# Nanobody variants against a bacterial YhcH/YjgK/YiaL family protein

Target, a bacterial YhcH/YjgK/YiaL family protein: MVFGTIGTEYKYDLTEPKFQTAFAFLRRKDLADLPEGRIDLEHGVYANIQHYVTSPEETLPFETHDLAFDIHYMAEGEEYIGVYSREYLTVSVPHDDEKEWTLYHEPEFPGKVFLHTGEFLVVEPECAHKPRCSAGQCKAVKKIVMKVPV

Starting nanobody (numbered sequentially, not by an antibody scheme): EVQLVESGGGLVEAGGSLRLSCVASGLTLDRYDLAWFRQVPGQEREFVSHIGWIRDFTYYADSVKGRFTISRDNAKNAMYLQMNELKPDDTAVYYCAAQRYLGGIMTGSIDYAFWGQGTQVTVSS

All structures described here, and the binding outcomes drawn from them, were computed rather than measured.

## CDR3 and the neighbouring CDR2 loop

In step 1, Y101F and I110A, engineered into the starting nanobody, loosened predicted binding. Binder Y101 had rested against target V93, W101 and L103; phenylalanine, which lacks the hydroxyl, no longer reached L103. Shortening binder I110 to alanine removed its contact with target E36. Either loss could have been responsible, and the starting design remained the baseline.

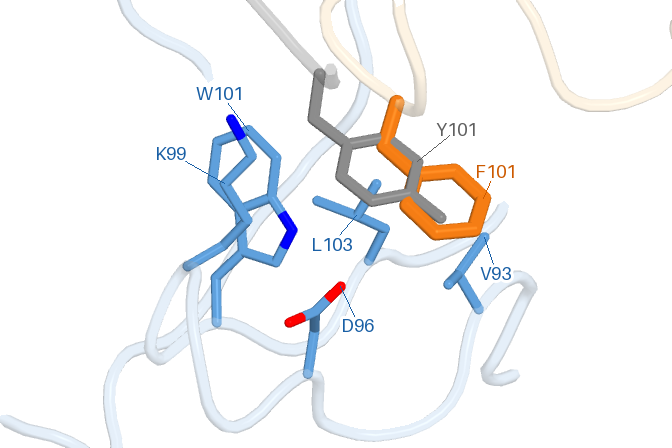
Y101F near target V93, W101 and L103, with the old side chain in gray, the new one in orange and target residues in blue. The close-ups each come from a single predicted structure, whose polar contacts are dashed; the discussion ignores those that don't recur across predictions.

In step 2, the Y101R variant was predicted to bind more tightly than the baseline. The contacts did not explain this: arginine gave up the tyrosine's packing against target V93, W101 and L103 and brought a positive charge close to target R132. An aromatic ring was evidently dispensable here in the model. Y101R was carried forward into the new baseline.

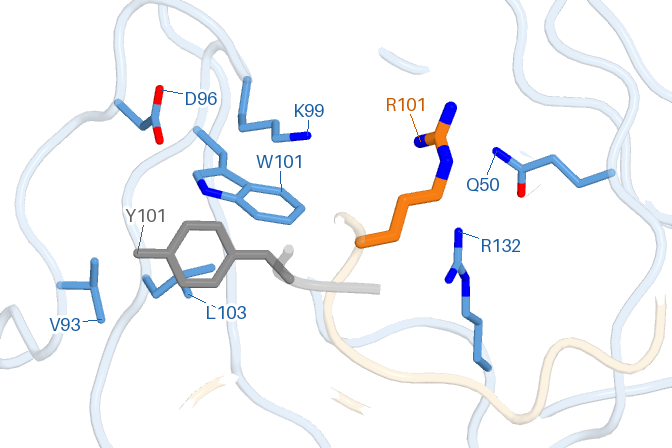
Y101R among target V93, D96, W101, L103 and R132.

With G104Q and T107L, in step 3, the nanobody ranked far below the baseline in predicted binding. Binder G104 had only grazed target S55, L60 and R132, and binder T107 had brushed target V53. The variant could not be placed reliably on the target. Both changes added bulk close to the target surface, so crowding was possible, but this step did not separate them.

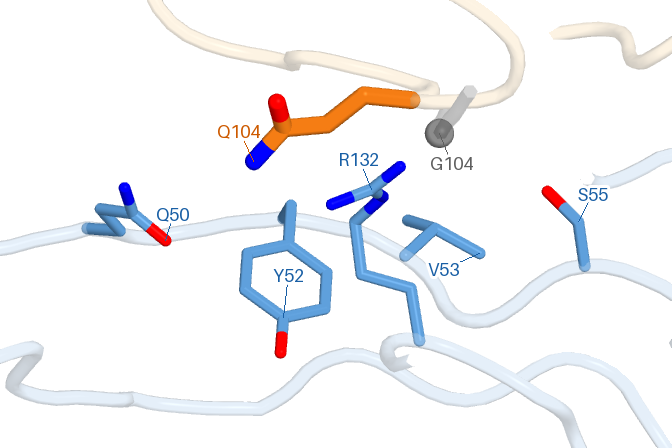
G104Q near target Q50, Y52, S55 and R132.

Introduced together in step 4, I54Y and G104Q greatly weakened predicted binding. Binder I54, in CDR2, had lain against the target stretch T59, L60 and P61, whose nonpolar atoms suit an aliphatic side chain, while binder G104 lightly touched the same L60. Again no dependable complex emerged. Sharing G104Q with the previous variant made that change a suspect, without clearing the tyrosine.

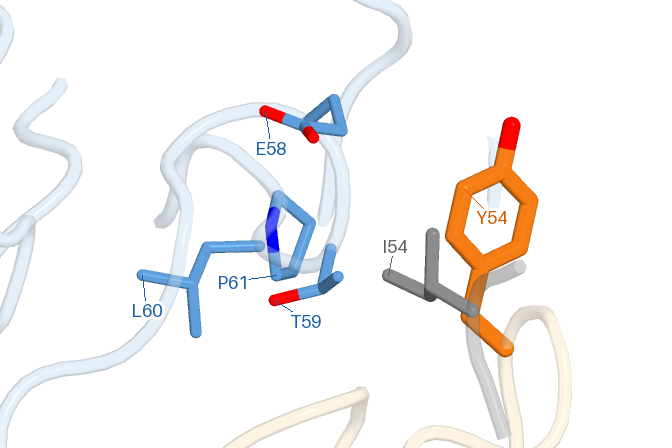
I54Y beside target E58, T59, L60 and P61.

The step 5 variant, carrying I54L and I105M, was computed to bind much less tightly than the baseline. Binder L54 retained target T59 and L60 but lost P61. Binder M105 kept the isoleucine's packing and backbone-to-backbone hydrogen bond with target V53, and also reached target S55 and C138. Both changes removed a β-branched side chain, which restricts the local backbone, so shape or rigidity may have mattered more than reach. Neither was tested alone.

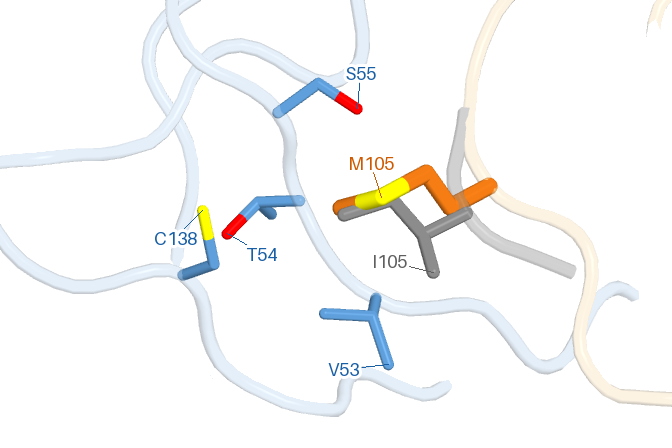
I105M with target V53, T54, S55 and C138.

With G104Q alone, in step 6, the nanobody fell far below the baseline as a predicted binder. The light contacts of glycine with target S55, L60 and R132 gave way to an uncertain binding arrangement. This change was therefore enough to produce a loss like those of steps 3 and 4. Glycine takes little room and permits unusual backbone angles, and the loop, with its other residues as they then stood, may have been unable to accommodate glutamine.

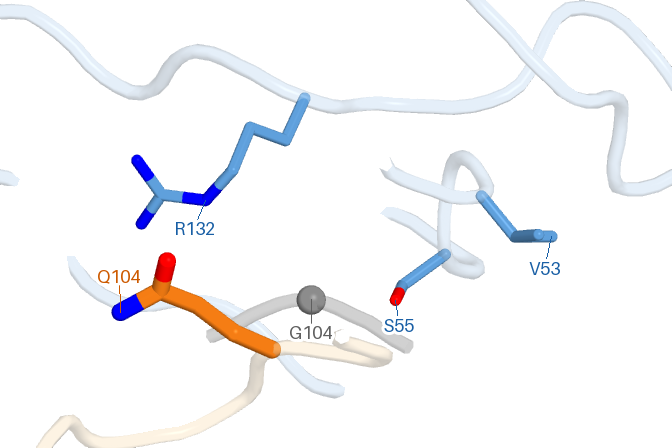
G104Q beside target V53, S55 and R132.

In step 7, F57K and I105R sharply loosened modelled binding. Binder F57 had covered target P56, T59 and C138, and binder I105 had sat against target V53 while hydrogen-bonding to its backbone. No trustworthy placement was found for the variant. Flexible, positively charged side chains were probably poor substitutes at these largely nonpolar contacts, although the share of each change was unknown.

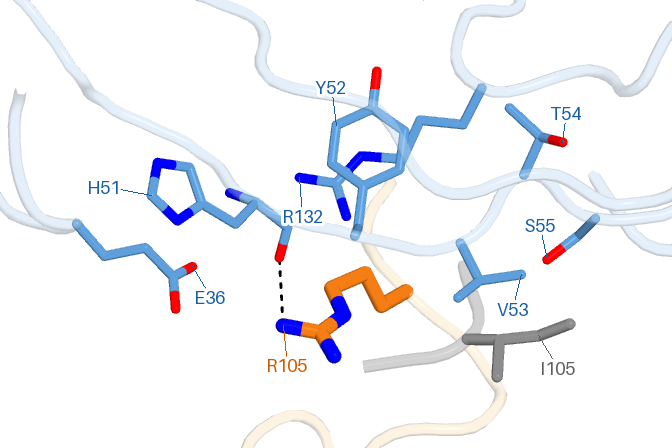
I105R near target Y52, V53, T54 and S55.

## CDR2 against target residues 58 to 61

In step 8, the R55H variant was predicted to bind less tightly than the baseline. Binder R55 had lain against target E58 and hydrogen-bonded to its backbone, and histidine did both as well, so the contacts offered no clear explanation. Exchanging a positive side chain for a mostly neutral one beside a glutamate may have cost some electrostatic attraction in this background.

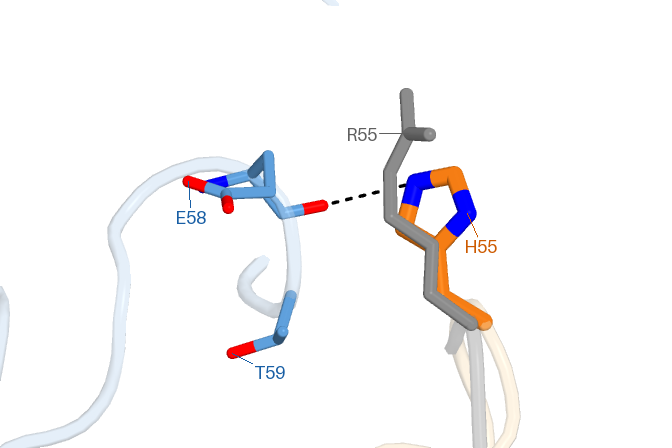
R55H beside target E58 and T59.

With I54Y alone, in step 9, the nanobody ranked below the baseline in expected binding. Tyrosine met the same target residues as isoleucine, T59, L60 and P61, but the adjacent binder R55 lost its packing against target E58. The larger ring may have fitted only by disturbing its neighbour. The baseline still differed from the start by Y101R only.

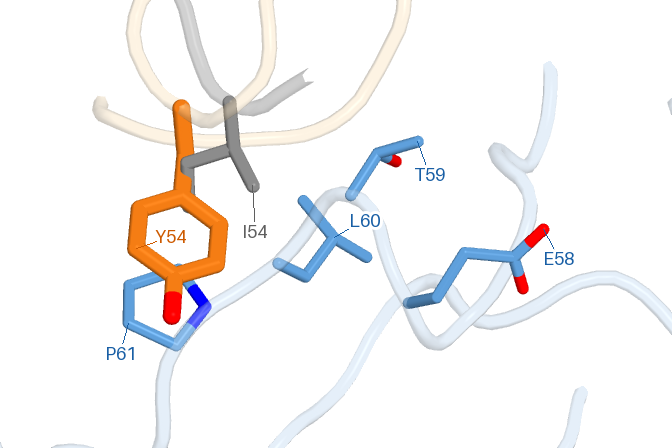
I54Y against target T59, L60 and P61, with E58 nearby.

## The centre of CDR3

Engineered into the baseline in step 10, G103N and G104Q tightened predicted binding. Binder G103 had made a backbone hydrogen bond to target R132. Asparagine instead hydrogen-bonded to both the backbone and the side chain of target T59 and leaned on target L60. Binder Q104 settled against target Y52 and R132, at a position where glycine had made only glancing contact.

The effects spread along the interface. Binder R100 gained a salt bridge with target E98, plus packing and a backbone hydrogen bond with target K99. Meanwhile, binder I54 lost target T59 and L60, and binder R55 lost its packing against target E58. Since G104Q alone had been strongly unfavorable, N103 presumably rearranged the loop so that glutamine could fit, although G103N was never tested by itself. Both changes joined Y101R in the baseline.

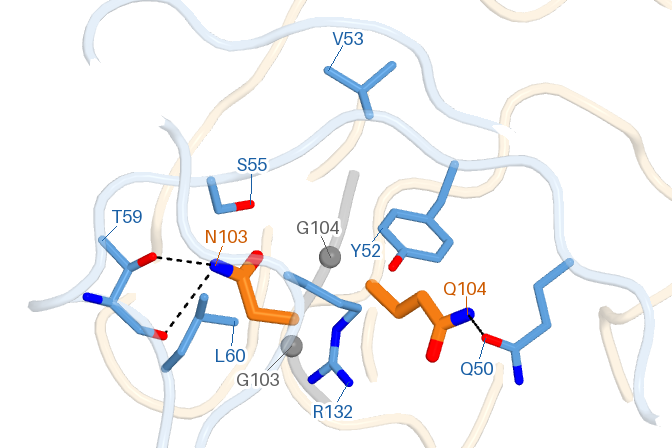
G103N and G104Q with target Y52, T59, L60 and R132.

In step 11, the L102V variant was computed to bind far less tightly than this new baseline. Binder L102 had nestled among target P61, E63, W101 and L103, with a backbone hydrogen bond to target R132. With valine, the complex could not be modelled reliably. Valine is also hydrophobic, but it is shorter and branches nearer the backbone, so it probably could not fill the same space.

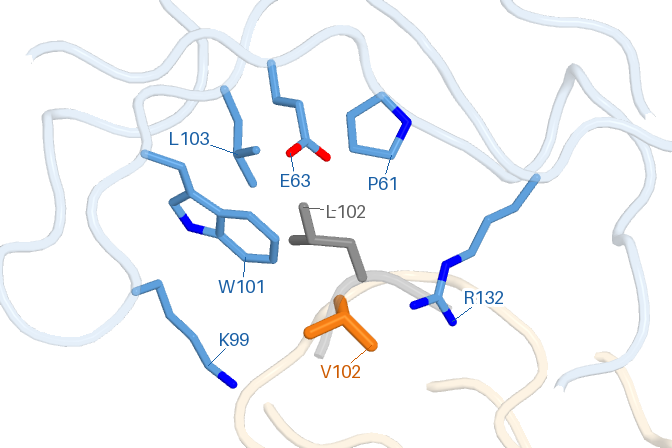
L102V among target P61, E63, W101, L103 and R132.

With I105K, in step 12, the nanobody dropped far below the baseline in predicted binding. Isoleucine had combined side-chain packing and a main-chain hydrogen bond at target V53, whereas the lysine variant had no well-defined position on the target. Lysine can in principle form the same backbone bond, which suggested that the side chain mattered: a charged, unbranched residue is a poor partner for valine.

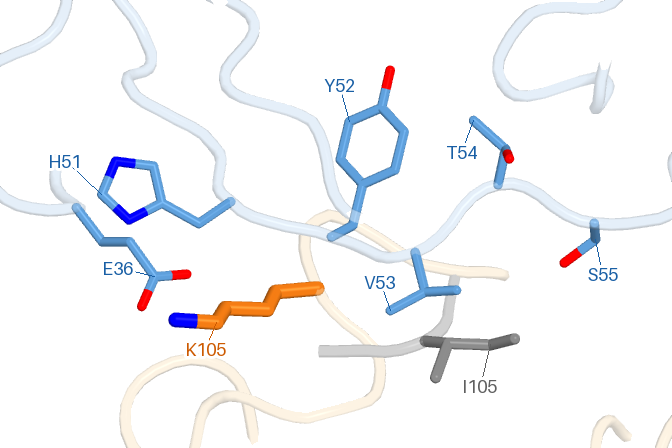
I105K, laid onto the earlier design's pose, near target Y52, V53, T54 and S55.

## The flanks, around target E36, Y52 and T59

Introduced in step 13, R55H and D111N strengthened predicted binding. Binder H55 kept the arginine's contact with target T59 but not its hydrogen bond to the backbone of target E58. Binder D111 had made no persistent contact, whereas N111 hydrogen-bonded to target E36, as a neutral amide can do with a carboxylate.

Elsewhere, binder F57 gained target C138, and binder M106 gained target Q50 and Y52. Binder R100 lost its backbone bond with target K99, and binder N103 lost its bond to the side chain of target T59 and its contact with target L60. Step 8 made D111N the likelier source of the gain, though this step could not establish that. Both changes entered the baseline.

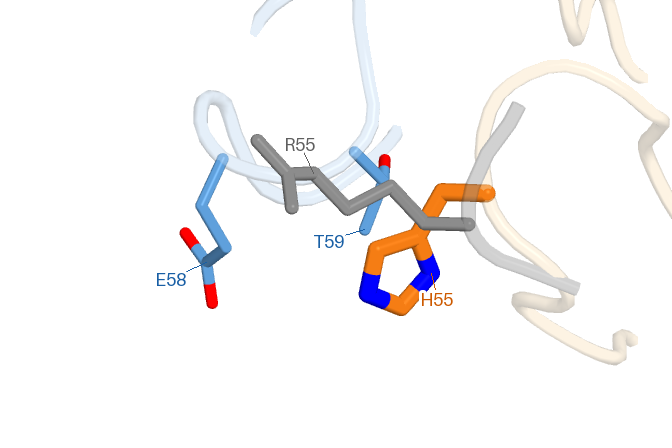
R55H next to target E58 and T59.

The step 14 variant, with I54V and M106S, was predicted to bind much less tightly than the baseline. Binder V54 only skimmed target P61, which isoleucine had contacted firmly. Binder S106 gave up the methionine's packing against target Q50 and Y52 and scarcely reached target H51. Other contacts shifted too: binder R100 lost its salt bridge to target D96, binder L102 exchanged target E63 for K99, and binder N103 gained target P61 and R132. The smaller side chains probably left the interface underfilled, but their effects were not separated.

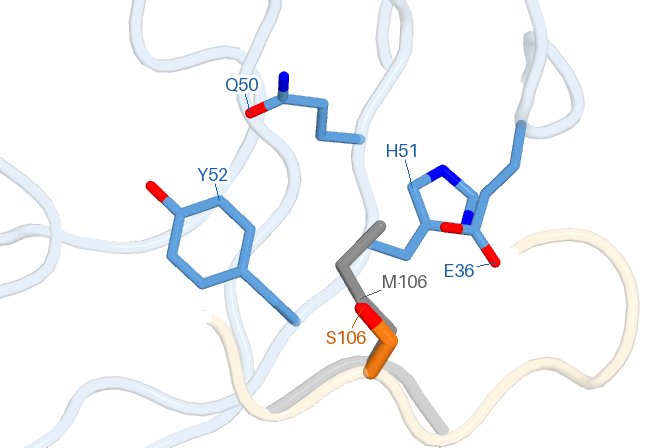
M106S near target E36, Q50, H51 and Y52.

With the reversion N111D, in step 15, the nanobody ranked far below the baseline in computed binding. The hydrogen bond to target E36 was replaced by a close approach of like charges, and binder M106 lost contact with target Q50. Asparagine and aspartate are nearly the same size, so repulsion and the missing hydrogen-bond donor were the likely causes. This single change supported a leading role for D111N in step 13.

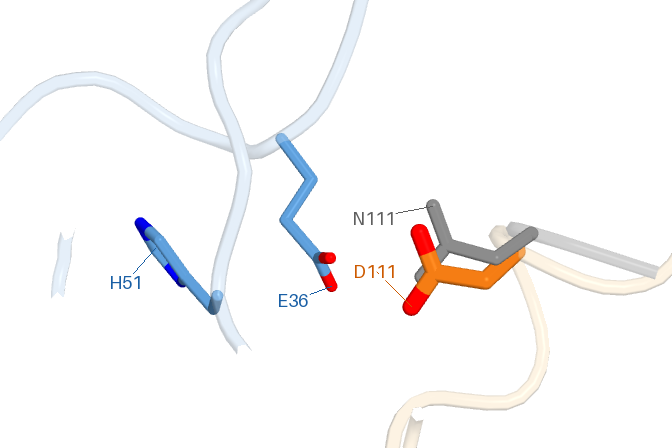
N111D beside target E36 and H51.

In step 16, M106Y loosened predicted binding. Tyrosine stayed against target Y52 but contacted target H51 in place of Q50. Binder R100 recovered its backbone bond with target K99, and binder N103 its lost contacts with target T59 and L60, yet these gains did not compensate. Flexible methionine may have followed this surface better than a rigid ring, and it was retained.

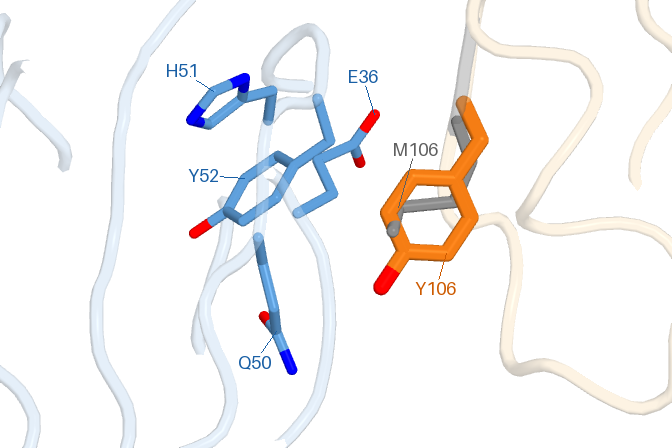
M106Y with target E36, Q50, H51 and Y52.

In step 17, the variant carrying I54F and N111G was expected to bind far less tightly than the baseline. Binder F54 spread from target P61 onto T59 and L60, while binder G111 had no side chain to offer target E36. Binder L102 also lost target E63, binder N103 its bond to the backbone of target T59, and binder M106 target Q50. Steps 9 and 15 suggested that both the aromatic ring and the missing amide could have contributed.

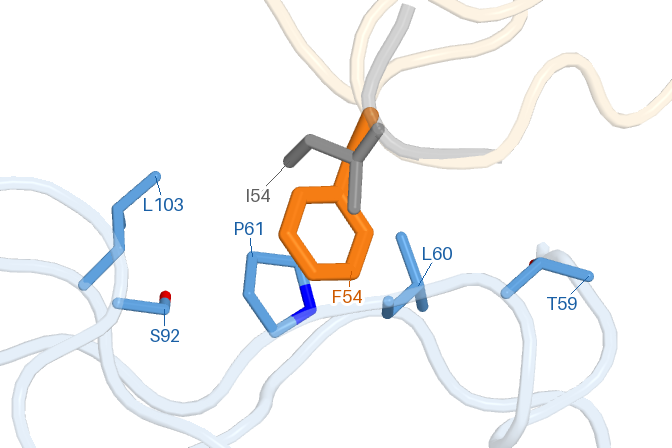
I54F near target T59, L60, P61 and L103.

With Y59M and Q104L, in step 18, the nanobody ranked far below the baseline as a predicted binder. Binder Y59 had rested on target V53, and binder Q104 had hydrogen-bonded to target Q50 while lying against target Y52 and R132. The variant yielded no reliable complex. Leucine cannot make the glutamine's side-chain hydrogen bond, and methionine lacks the tyrosine's flat ring; either could have mattered, and neither change was kept.

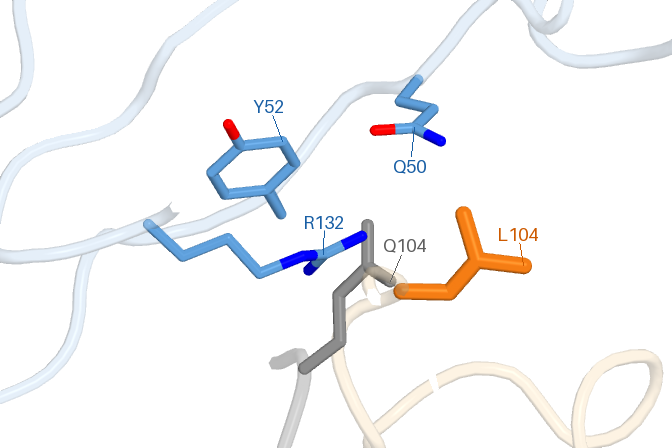
Q104L with target Q50, Y52 and R132.

## The interface as a whole

The best design was that of step 13. It carried R55H, Y101R, G103N, G104Q and D111N, had a confidently modelled interface, and ranked far above the starting nanobody in predicted binding.

Final nanobody: EVQLVESGGGLVEAGGSLRLSCVASGLTLDRYDLAWFRQVPGQEREFVSHIGWIHDFTYYADSVKGRFTISRDNAKNAMYLQMNELKPDDTAVYYCAAQRRLNQIMTGSINYAFWGQGTQVTVSS

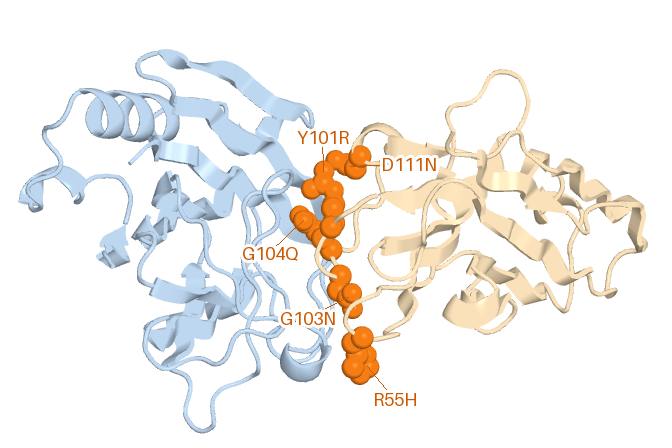
The whole final complex, with the target in pale blue, the binder in pale orange and the side chains that differ from the start as orange spheres.

Against this target, the predictions favored a CDR3 with closely fitted hydrophobic side chains. These were leucine at 102 among target P61, E63, W101 and L103, isoleucine at 105 paired with target V53, and methionine at 106 against target Q50 and Y52. Around them, the favored polar residues were neutral amides: N111 facing target E36, and N103 together with Q104, reaching target T59 and Q50 respectively. Binder R100, which was never varied, formed salt bridges with target D96 and E98. Arginine was preferred to tyrosine at binder position 101, for no evident structural reason.

In CDR2, the predictions favored keeping I54 against target P61. Binder W53, F57 and Y59 supplied aromatic contacts, although none was tested alone, and H55 showed no benefit of its own. The binder changes to avoid were a negative charge at 111, a positive charge at 105, a shorter side chain at 102, tyrosine at 54 or 106, and glutamine at 104 while 103 remained glycine.